# Reshaping a nanobody's grip on a plasmid stabilization protein: mutations at positions 52, 54, 55, 56, 57, 59, 101 and 104

## The starting design and how it sits

The target is a plasmid stabilization protein from Collinsella, and the binder is a nanobody, a single antibody domain.

Target sequence: MAYRVYFANSVLDFIDEHVTSERVFERIEAYRELLESYPYLGAAYDPEYAAAQPPIPCRRLPIPDTPFTMYYAVDDEAQAVNVFYLDFSAANPRYRFRYLD

Starting nanobody sequence: QVQLVESGGGLVQAGGSLRLSCTASGRTISDFTMAWFRQAPGKERDRVSAILPRYSFEWYHDSVKGRFTISRDNAKNTVYLQMNSLKPEDTAVYYCAARPRGSRRSSDDYDYWGQGTQVTVSS

Here is the predicted structure of the unmutated complex.
């Protein structure tokens, strides 16, 4: 059963601005494809993490061998994965989710 | 230099489907961000959907999400917009647009534009 993966405009802008290596771009694509079959691959984001609260309940997926972490919400009724935030894994959590659509 | 030509517009009843095509010439579209825009009479031109180079990193305006699908066929140098479950408010001239990957720009800032194709959805 395949989910459809969507990207927020700000995520497309982030990729266009910060993903300069073809190897990293291909790595992100590989995980986009995995999310079609495994929407729960990422870990549930702790809703009680006071330093950085997401705008919606979401999942967190650090992308292996890249400096990036993907944040997404699963809508089982629509069979959709909505990637709404992408940022450097090392970024200060204090500023997480401040570049949203 | 890139030239874009849209096709596939027409008149369709509400609930119907259409597939728009945008064929490029001059350069291959594989390294371009491609987008569909639409403009209804008396309205500003709005971006409907976008797709990043080579892969399926796709964006959709909320008003069309789940109903419309952007795709590309690099071998045919063509981008498509499959429009399902059409509503009268989807009536507009639809434009294909392209920009190269690279420098940060606003989401509406595109370099190459087609002439547009009319889509009319009757109730």
């Amino acid at each position: 059963m395949a989910y459809r993966v969507y990207f927020a405009n700000s995520v497309l802008d982030f990729i266009d601005e910060h993903v300069t290596s073809e190897r990293v771009f291909e790595r992100i694509e590989a995980y986009r494809e995995l999310l079609e079959s495994y929407p729960y691959l990422g870990a549930a984001y702790d809703p009680e993490y006071a330093a950085a609260q997401p705008p919606i309940p979401c999942r967190r997926l650090p992308i292996p061998d890249t400096p990036f972490t993907m944040y997404y919400a699963v809508d089982d009724e629509a069979q959709a994965v909505n990637v709404f935030y992408l940022d450097f894994s090392a970024a200060n959590p204090r500023y997480r989710f401040r570049y949203l659509d | 230099q890139v030239q874009l030509v849209e096709s596939g517009g027409g008149l369709v009843q509400a609930g119907g489907s259409l597939r728009l095509s945008c064929t490029a010439s001059g350069r291959t579209i594989s390294d371009f961000t491609m987008a569909w825009f639409r403009q209804a009479p008396g309205k500003e031109r709005d971006r409907v959907s976008a797709i990043l180079p080579r892969y399926s990193f796709e964006w959709y305006h909320d008003s069309v999400k789940g109903r419309f699908t952007i795709s590309r066929d690099n071998a045919k140098n063509t981008v498509y917009l499959q429009m399902n479950s059409l509503k009268p408010e989807d009536t507009a001239v639809y434009y294909c647009a392209a920009r190269p990957r690279g420098s940060r720009r606003s989401s509406d800032d595109y370099d190459y534009w087609g002439q547009g194709t009319q889509v009319t959805v009757s109730s």

Residues are numbered sequentially along each chain as shown, not by an antibody scheme. Every structure and every outcome here is computed, not measured in an experiment, so whether any of these designs really binds is unknown.

In the starting model, the nanobody's second binding loop, CDR2, does most of the work. It lies against target helices that mix acidic residues (D16, E22, E29) with greasy ones (L12, I15, F25, I28). F57 has the widest reach, touching F7, F25, I28, E29 and R32. Beside it, R54 forms a salt bridge with E22, Y55 H-bonds to E22 and packs on F25 and E29, and L52 rests on L12 and I15. W59 covers A8 and N9.

The third loop, CDR3, adds two arginines: R101, near V19 and F25, and R104, paired with E17. Framework residues hold the edge, with Y60, F68 and T69 at R4, K65 at Y6 and N82, and R47 at N9.

Each trial changes one residue of the running best, which is replaced only when a mutation outranks it.

## Trial 1: Y55→I

Q: Y55 sits in CDR2, facing the target's helices. What happens when this aromatic residue becomes isoleucine, which is greasy but has no ring and no hydroxyl?

A: The mutant ranks far lower, and the starting design remains the running best. Y55 had an H-bond to E22 and packed on F25 and E29. The model does not place I55 with confidence, so its contacts cannot be compared. A likely reason is that isoleucine offers neither a ring for F25 nor a polar group for E22.

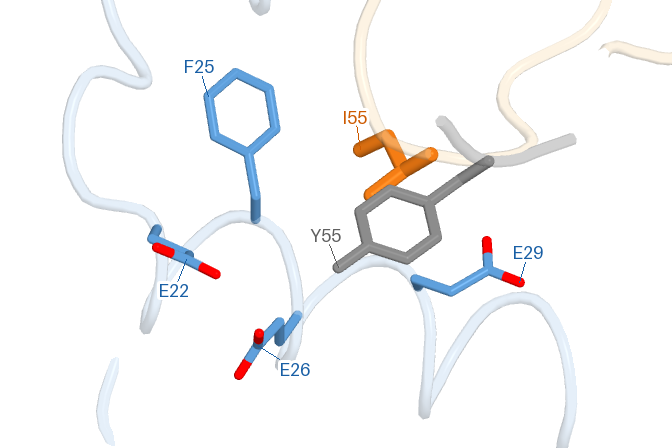
Y55→I in close-up, with the old side chain in gray, the new one in orange and target residues E22, F25, E26 and E29 in blue. These views use one predicted model apiece and draw its polar contacts as dashes; a bond that most other predictions lack is treated as absent in the text.

## Trial 2: R104→K

Q: R104 is in CDR3, near the target's E17. What does exchanging one positive side chain for another do?

A: This mutation is predicted to bind better, and K104 joins the running best. The listed contacts do not explain the gain: arginine and lysine both pack on E17 and both form a salt bridge with it. What the trial does show is that the positive charge survives the swap.

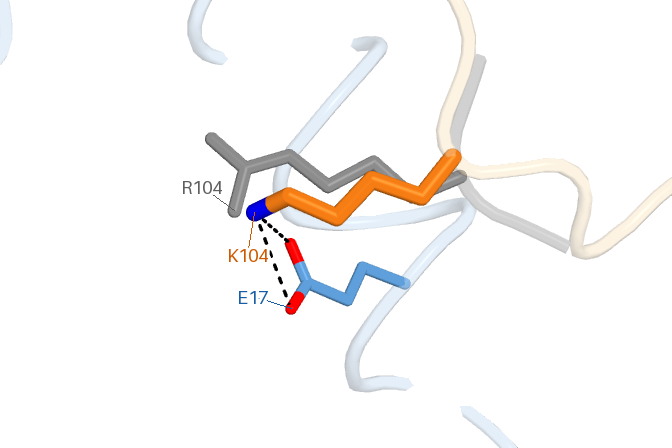
R104→K in close-up, with target residue E17.

## Trial 3: R54→K

Q: R54, in CDR2, also carries a positive charge, this time near E22. How does lysine fare here?

A: The modelled interface improves, so K54 is carried forward alongside K104. The salt bridge with E22 is present before and after. As in the previous trial, the contacts show that lysine can do the job but not why it ranks higher.

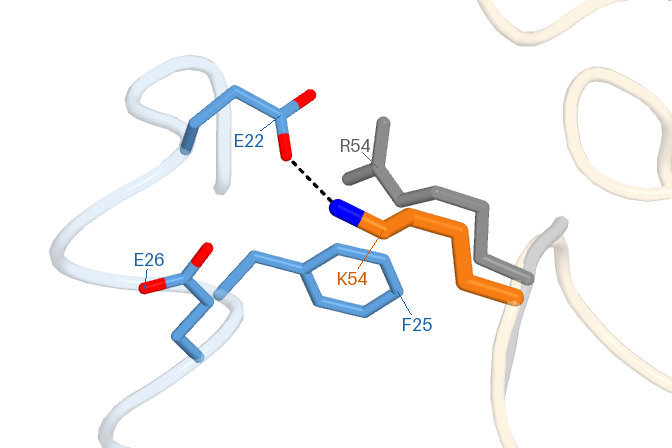
R54→K in close-up, with target residues E22, F25 and E26.

## Trial 4: S56→T

Q: S56 lies in CDR2 between Y55 and F57. What does threonine do, keeping the hydroxyl and adding a methyl group?

A: Predicted affinity is far lower, and S56 stays. On paper the contacts look richer: serine only grazes F7, E29 and R32, while T56 H-bonds to E29 and packs on R32. These gains evidently don't pay, and the contact list doesn't say why. One possible cost is threonine's extra bulk close to the backbone.

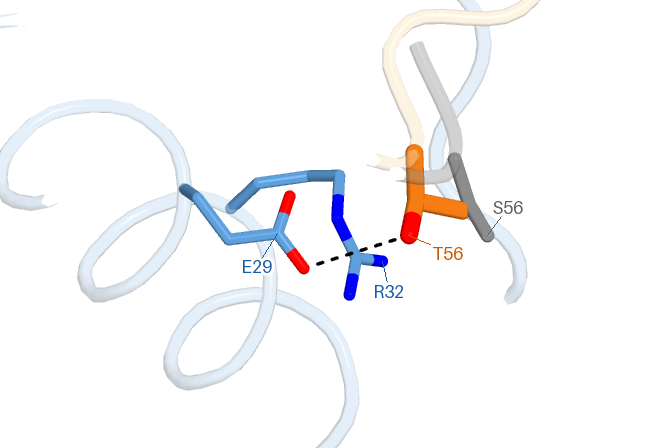
S56→T in close-up, with target residues E29 and R32.

## Trial 5: S56→I

Q: What if the same serine becomes isoleucine, larger and with no polar group?

A: The modelled interface deteriorates badly, so the running best is unchanged. I56 packs on R32, where serine made only marginal contact, and neighbouring Y55 picks up an H-bond to E22. Neither rescues the design. Isoleucine is greasy, which is probably a poor match for the charged R32.

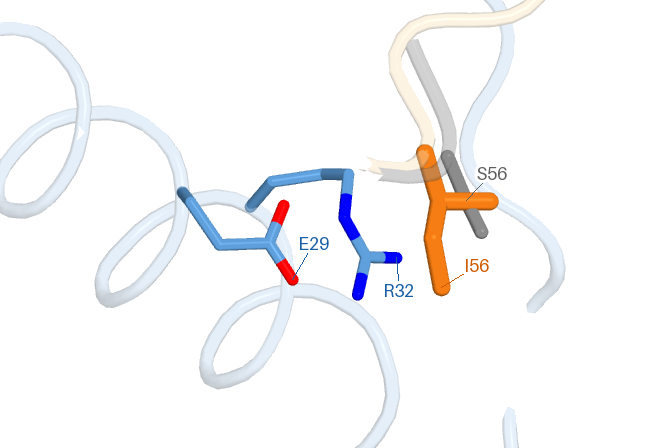
S56→I in close-up, with target residues E29 and R32.

## Trial 6: S56→Y

Q: Position 56 again, now with tyrosine. Does a large aromatic side chain with a hydroxyl suit this spot?

A: It is predicted to bind worse, though the drop is smaller than with threonine or isoleucine, and serine is kept. Y56 packs on R32, and W59 gains contact with L12. More contact still comes with a lower rank, and nothing in the list accounts for it.

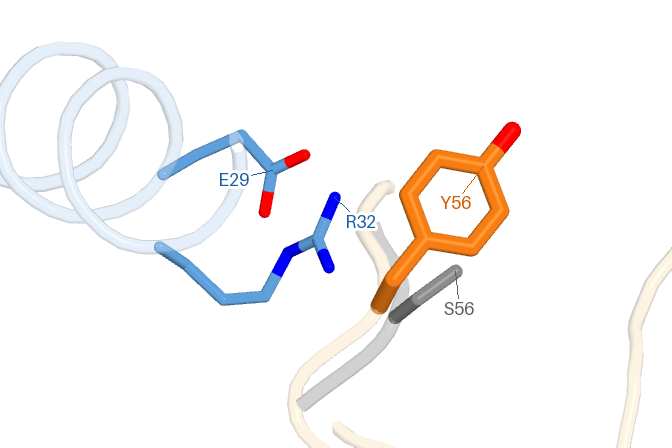
S56→Y in close-up, with target residues E29 and R32.

## Trial 7: F57→L

Q: F57 sits at the centre of the CDR2 contact. Can leucine, greasy but smaller and without a ring, take its place?

A: The mutant ranks far lower, and F57 stays. In the running best, F57 packs on F7, I15, F25, I28, E29 and R32; L57 keeps only F7, F25 and R32. Nearby residues partly compensate, as L52 reaches F25, K54 packs on E22 and Y55 H-bonds to E22. Leucine is probably too small to cover the same surface.

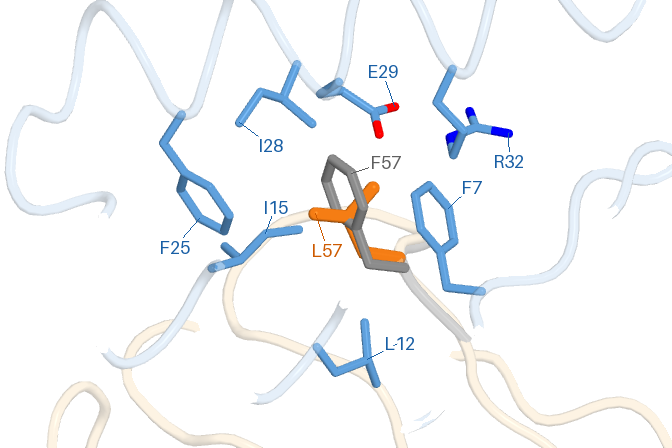
F57→L in close-up, with target residues F7, L12, I15, F25, I28, E29 and R32.

## Trial 8: K54→F

Q: K54 was brought in by an earlier trial. What happens when its charge is replaced by a phenylalanine ring?

A: Predicted affinity is far lower, so lysine remains. Its salt bridge with E22 disappears, and F54 finds no steady contact of its own. R101 loses its salt bridge with E22 too. W59 gains packing on L12, and the backbone of G66 gains an H-bond to Y6. An uncharged ring cannot answer E22's negative charge, which fits the result.

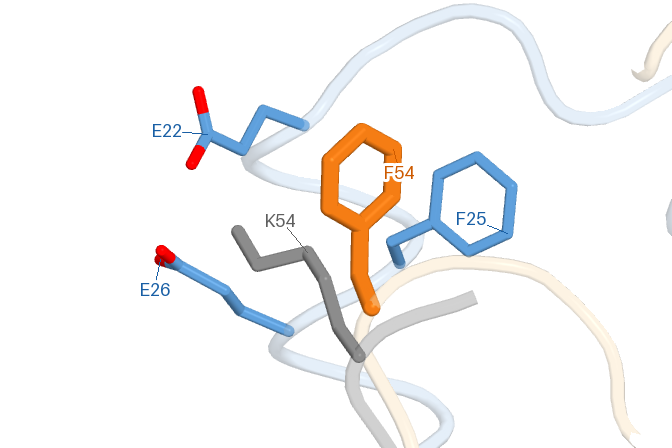
K54→F in close-up, with target residues E22, F25 and E26.

## Trial 9: F57→V

Q: Back at the central phenylalanine, how does valine do, smaller still than leucine?

A: The modelled interface deteriorates sharply, and the running best holds. V57 has no reliably modelled position, so there are no new contacts to weigh against the six target residues that F57 touches. The loss is in keeping with leucine's: a small side chain probably leaves much of that surface uncovered.

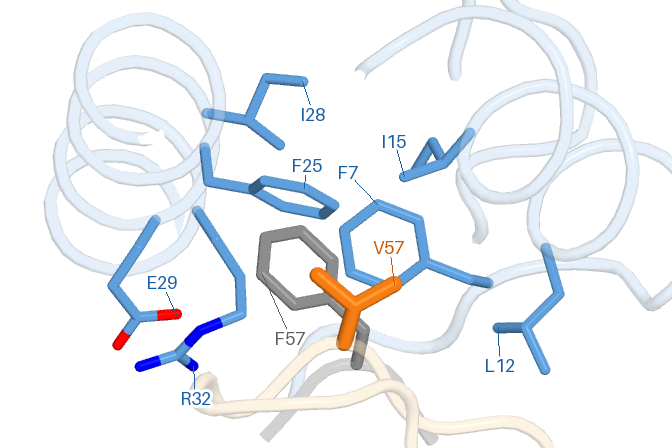
F57→V in close-up, with target residues F7, L12, I15, F25, I28, E29 and R32.

## Trial 10: K104→L

Q: K104, the CDR3 lysine near E17, becomes leucine. Does the position need its charge?

A: The leucine version is predicted to bind far worse, and K104 is retained. Both side chains pack on E17, and W59 even gains contact with L12. The plain difference is charge: leucine has none to set against the acidic E17, which is the likeliest reason for the fall.

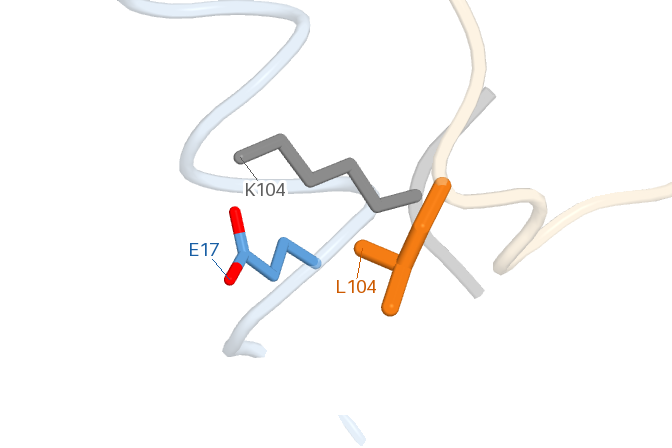
K104→L in close-up, with target residue E17.

## Trial 11: S56→G

Q: Some side chains at position 56 have added bulk. What if the side chain is removed altogether, with glycine?

A: This ranks far lower, and S56 stays in place. Serine's light touches on F7, E29 and R32 vanish, and L52 loses its packing on I15. Those are small losses for so large a drop. Glycine also makes a chain more flexible, so a less settled loop may be part of the cost.

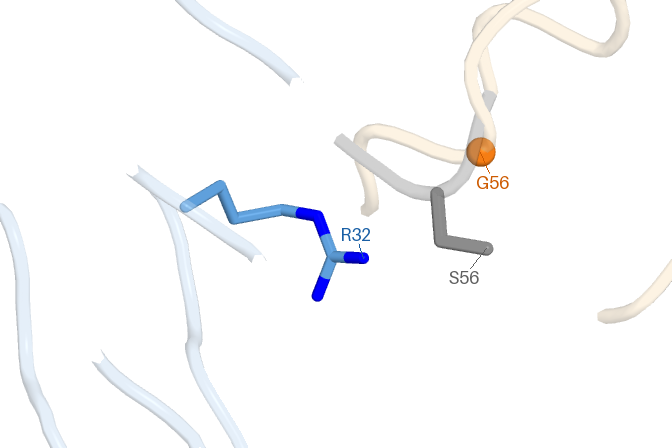
S56→G in close-up, with target residue R32.

## Trial 12: W59→G

Q: W59, near the end of CDR2, is the loop's largest side chain. What does cutting it back to glycine do?

A: The mutant is predicted to bind worse, and the tryptophan is kept. W59 packs on A8 and N9, while G59 only skims the surface. Y55 also loses E29, and F57 loses R32. R47 partly makes up for this by packing on N9 and forming a salt bridge with D13, while its H-bond to N9 now comes from its backbone. Lost bulk is the simplest explanation.

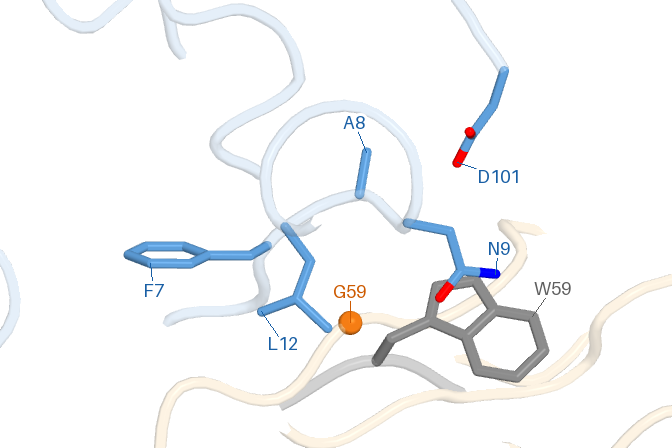
W59→G in close-up, with target residues F7, A8, N9, L12 and D101.

## Trial 13: W59→F

Q: Would phenylalanine, a smaller aromatic, serve at position 59?

A: The modelled interface deteriorates, and W59 stays. The contacts don't explain it. F59 still packs on A8 and N9 and adds L12. T33 gains an H-bond to D16, R47 a salt bridge with D13, and A50 contact with L12. The one listed loss is the H-bond from G102's backbone to D16.

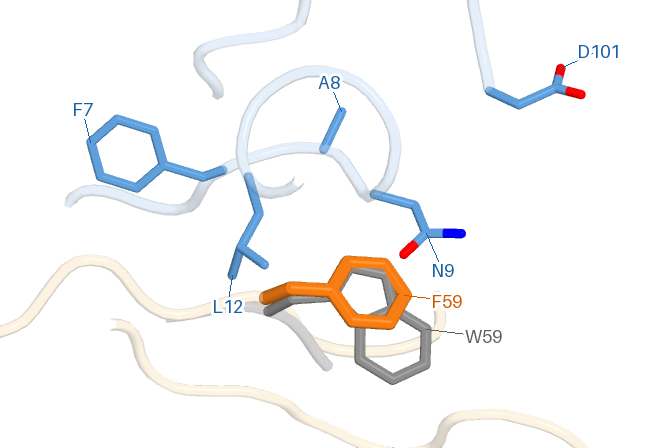
W59→F in close-up, with target residues F7, A8, N9, L12 and D101.

## Trial 14: S56→Q

Q: How does position 56 take glutamine, which is longer than serine but still polar and uncharged?

A: The two designs rank about level, so the running best keeps its serine. Q56 packs on R32, and W59 gains contact with L12, yet predicted affinity hardly moves. A flexible, polar side chain may simply be easy to accommodate beside a charged arginine.

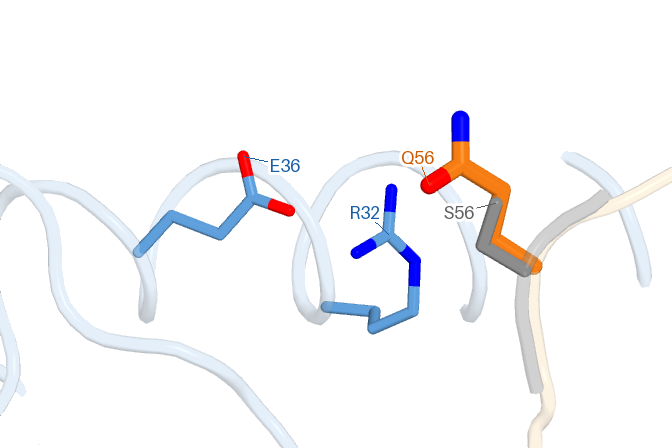
S56→Q in close-up, with target residues R32 and E36.

## Trial 15: K54→H

Q: Histidine is polar, has a ring and is mostly uncharged at neutral pH. Can it stand in for K54?

A: Predicted affinity is far lower, and K54 remains. H54 packs on F25 but gives up the salt bridge with E22, and R101 loses its own with the same residue. F57 also loses R32, and E58 loses its backbone pairing with F7. New contacts from L52 to D16, Y55 to E22 and G66 to Y6 do not make up the difference. The weaker charge is a plausible cause.

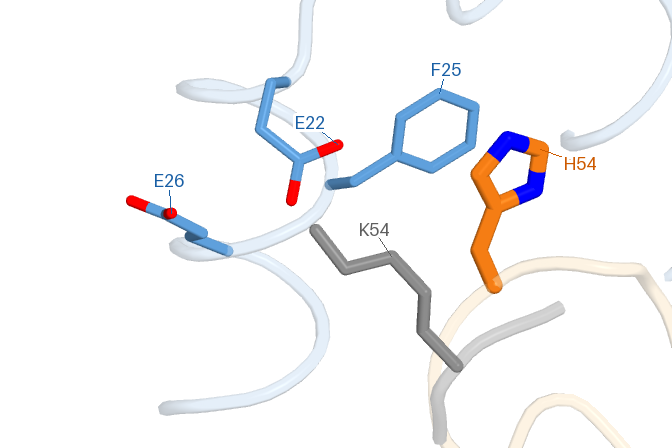
K54→H in close-up, with target residues E22, F25 and E26.

## Trial 16: F57→W

Q: Leucine and valine are both smaller than F57. What about tryptophan, which is aromatic and larger?

A: It ranks far lower, and phenylalanine keeps its place. The model gives W57 no dependable position, so the contacts can't show what goes wrong. Since F57 already touches six target residues, the space may be too tight for a bigger ring system.

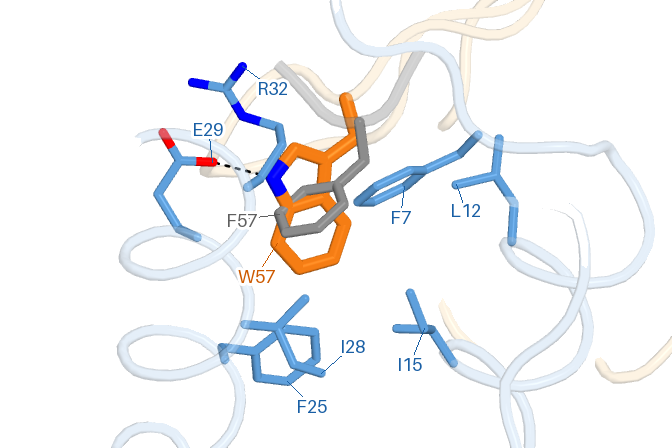
F57→W in close-up, with target residues F7, L12, I15, F25, I28, E29 and R32.

## Trial 17: Y55→Q

Q: Glutamine can form H-bonds but has no ring. Is that enough at position 55?

A: The glutamine version is predicted to bind far worse, so Y55 stays. Tyrosine packs on F25, E26 and E29; Q55 has no steady contact with the target. Other losses follow: F57 from R32, E58's backbone pairing with F7, and K65's H-bond to N82. L52 gains D16 and S56 gains R32. The missing aromatic ring is the likely root of it.

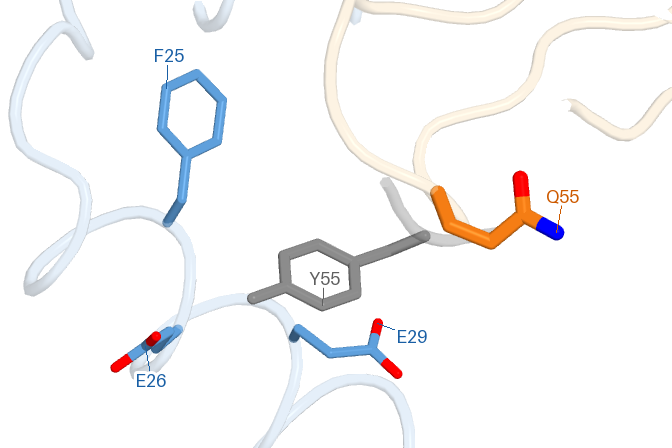
Y55→Q in close-up, with target residues F25, E26 and E29.

## Trial 18: R101→S

Q: R101 reaches from CDR3 towards E22 and F25. What does a short, uncharged serine do there?

A: The modelled interface deteriorates, and R101 is kept. The arginine's salt bridge with E22 and its packing on F25 are both lost, and S101 makes only slight contact with D16. Y55 H-bonds to E22 instead, S56 packs on R32, and G66's backbone H-bonds to Y6. Serine is probably too short, and lacks the charge, to replace the arginine.

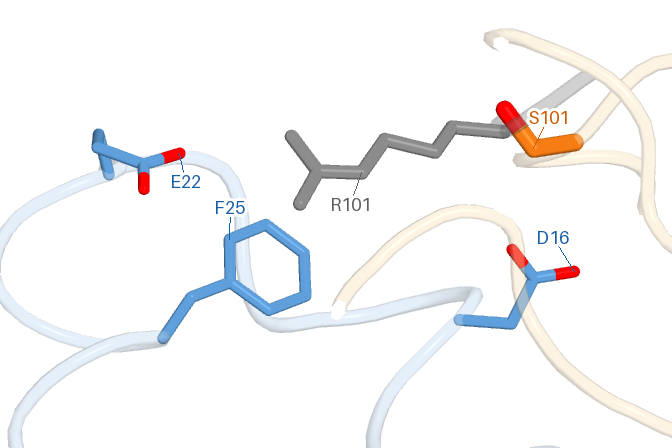
R101→S in close-up, with target residues D16, E22 and F25.

## Trial 19: L52→F

Q: L52, in CDR2, packs on L12 and I15. What does a larger, aromatic side chain do here?

A: This one ranks higher, and F52 enters the running best. It keeps I15, gives up L12, and reaches D16 and F25. Y55 gains an H-bond to E22, while S56 gains packing on R32 and a backbone H-bond to E29. In exchange, F57 lets go of F25 and R32. A bigger ring probably covers more of the greasy patch around F25.

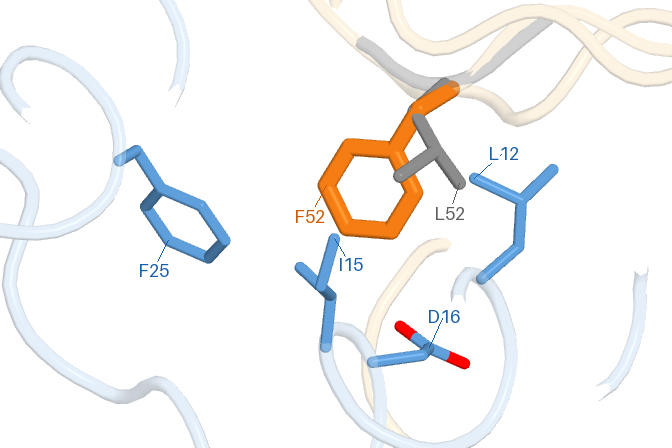
L52→F in close-up, with target residues L12, I15, D16 and F25.

## The overall best design

The last running best is the overall best: the starting nanobody with L52→F, R54→K and R104→K. It is predicted to bind far better than the start, and its modelled interface is a confident one.

Final nanobody sequence: QVQLVESGGGLVQAGGSLRLSCTASGRTISDFTMAWFRQAPGKERDRVSAIFPKYSFEWYHDSVKGRFTISRDNAKNTVYLQMNSLKPEDTAVYYCAARPRGSKRSSDDYDYWGQGTQVTVSS

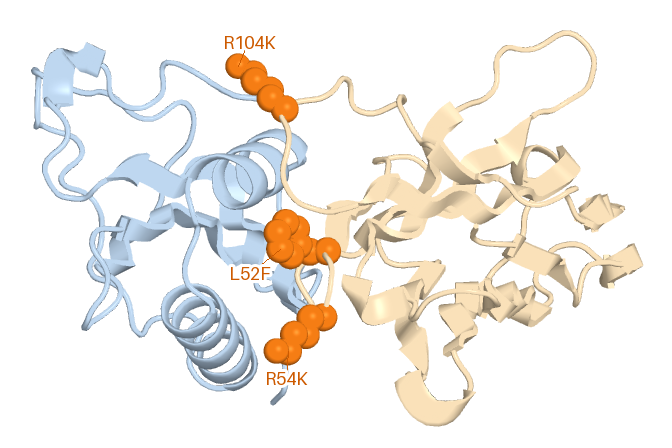
The whole final complex, with the target in pale blue, the binder in pale orange and the side chains that differ from the start as orange spheres.

## What this target wants from a binder

The predictions favor a CDR2 that sets aromatic rings against the greasy part of the target's helices and positive charges against the acidic part.

Position 57 is the strictest. Phenylalanine outranks leucine, valine and tryptophan by a wide margin, so both smaller side chains and a larger ring are best avoided. Position 55 favors tyrosine: isoleucine and glutamine both fall far behind, which points to the ring, though without a phenylalanine trial the hydroxyl's share stays open. Position 52 gains from phenylalanine over leucine, and 59 prefers tryptophan to phenylalanine or glycine, for reasons the contacts only partly show.

Around E22, the predictions favor positive charge. Lysine does best at 54, ahead of arginine, while phenylalanine and histidine cost a great deal. Arginine at 101 outranks serine. At 104, near E17, lysine edges out arginine and leucine does far worse. Even so, the final model lists no contact for K104, so that lesson rests on rank more than on a visible bond.

Position 56 rewards restraint. Serine and glutamine rank about level, tyrosine is worse, and threonine, isoleucine and glycine are far worse. Several of those losers touch the target more than serine does, a reminder that a longer contact list does not guarantee a higher rank.

The framework contacts with R4, Y6, N9 and N82 recur in the final model, but none of those residues was varied, so their importance is untested.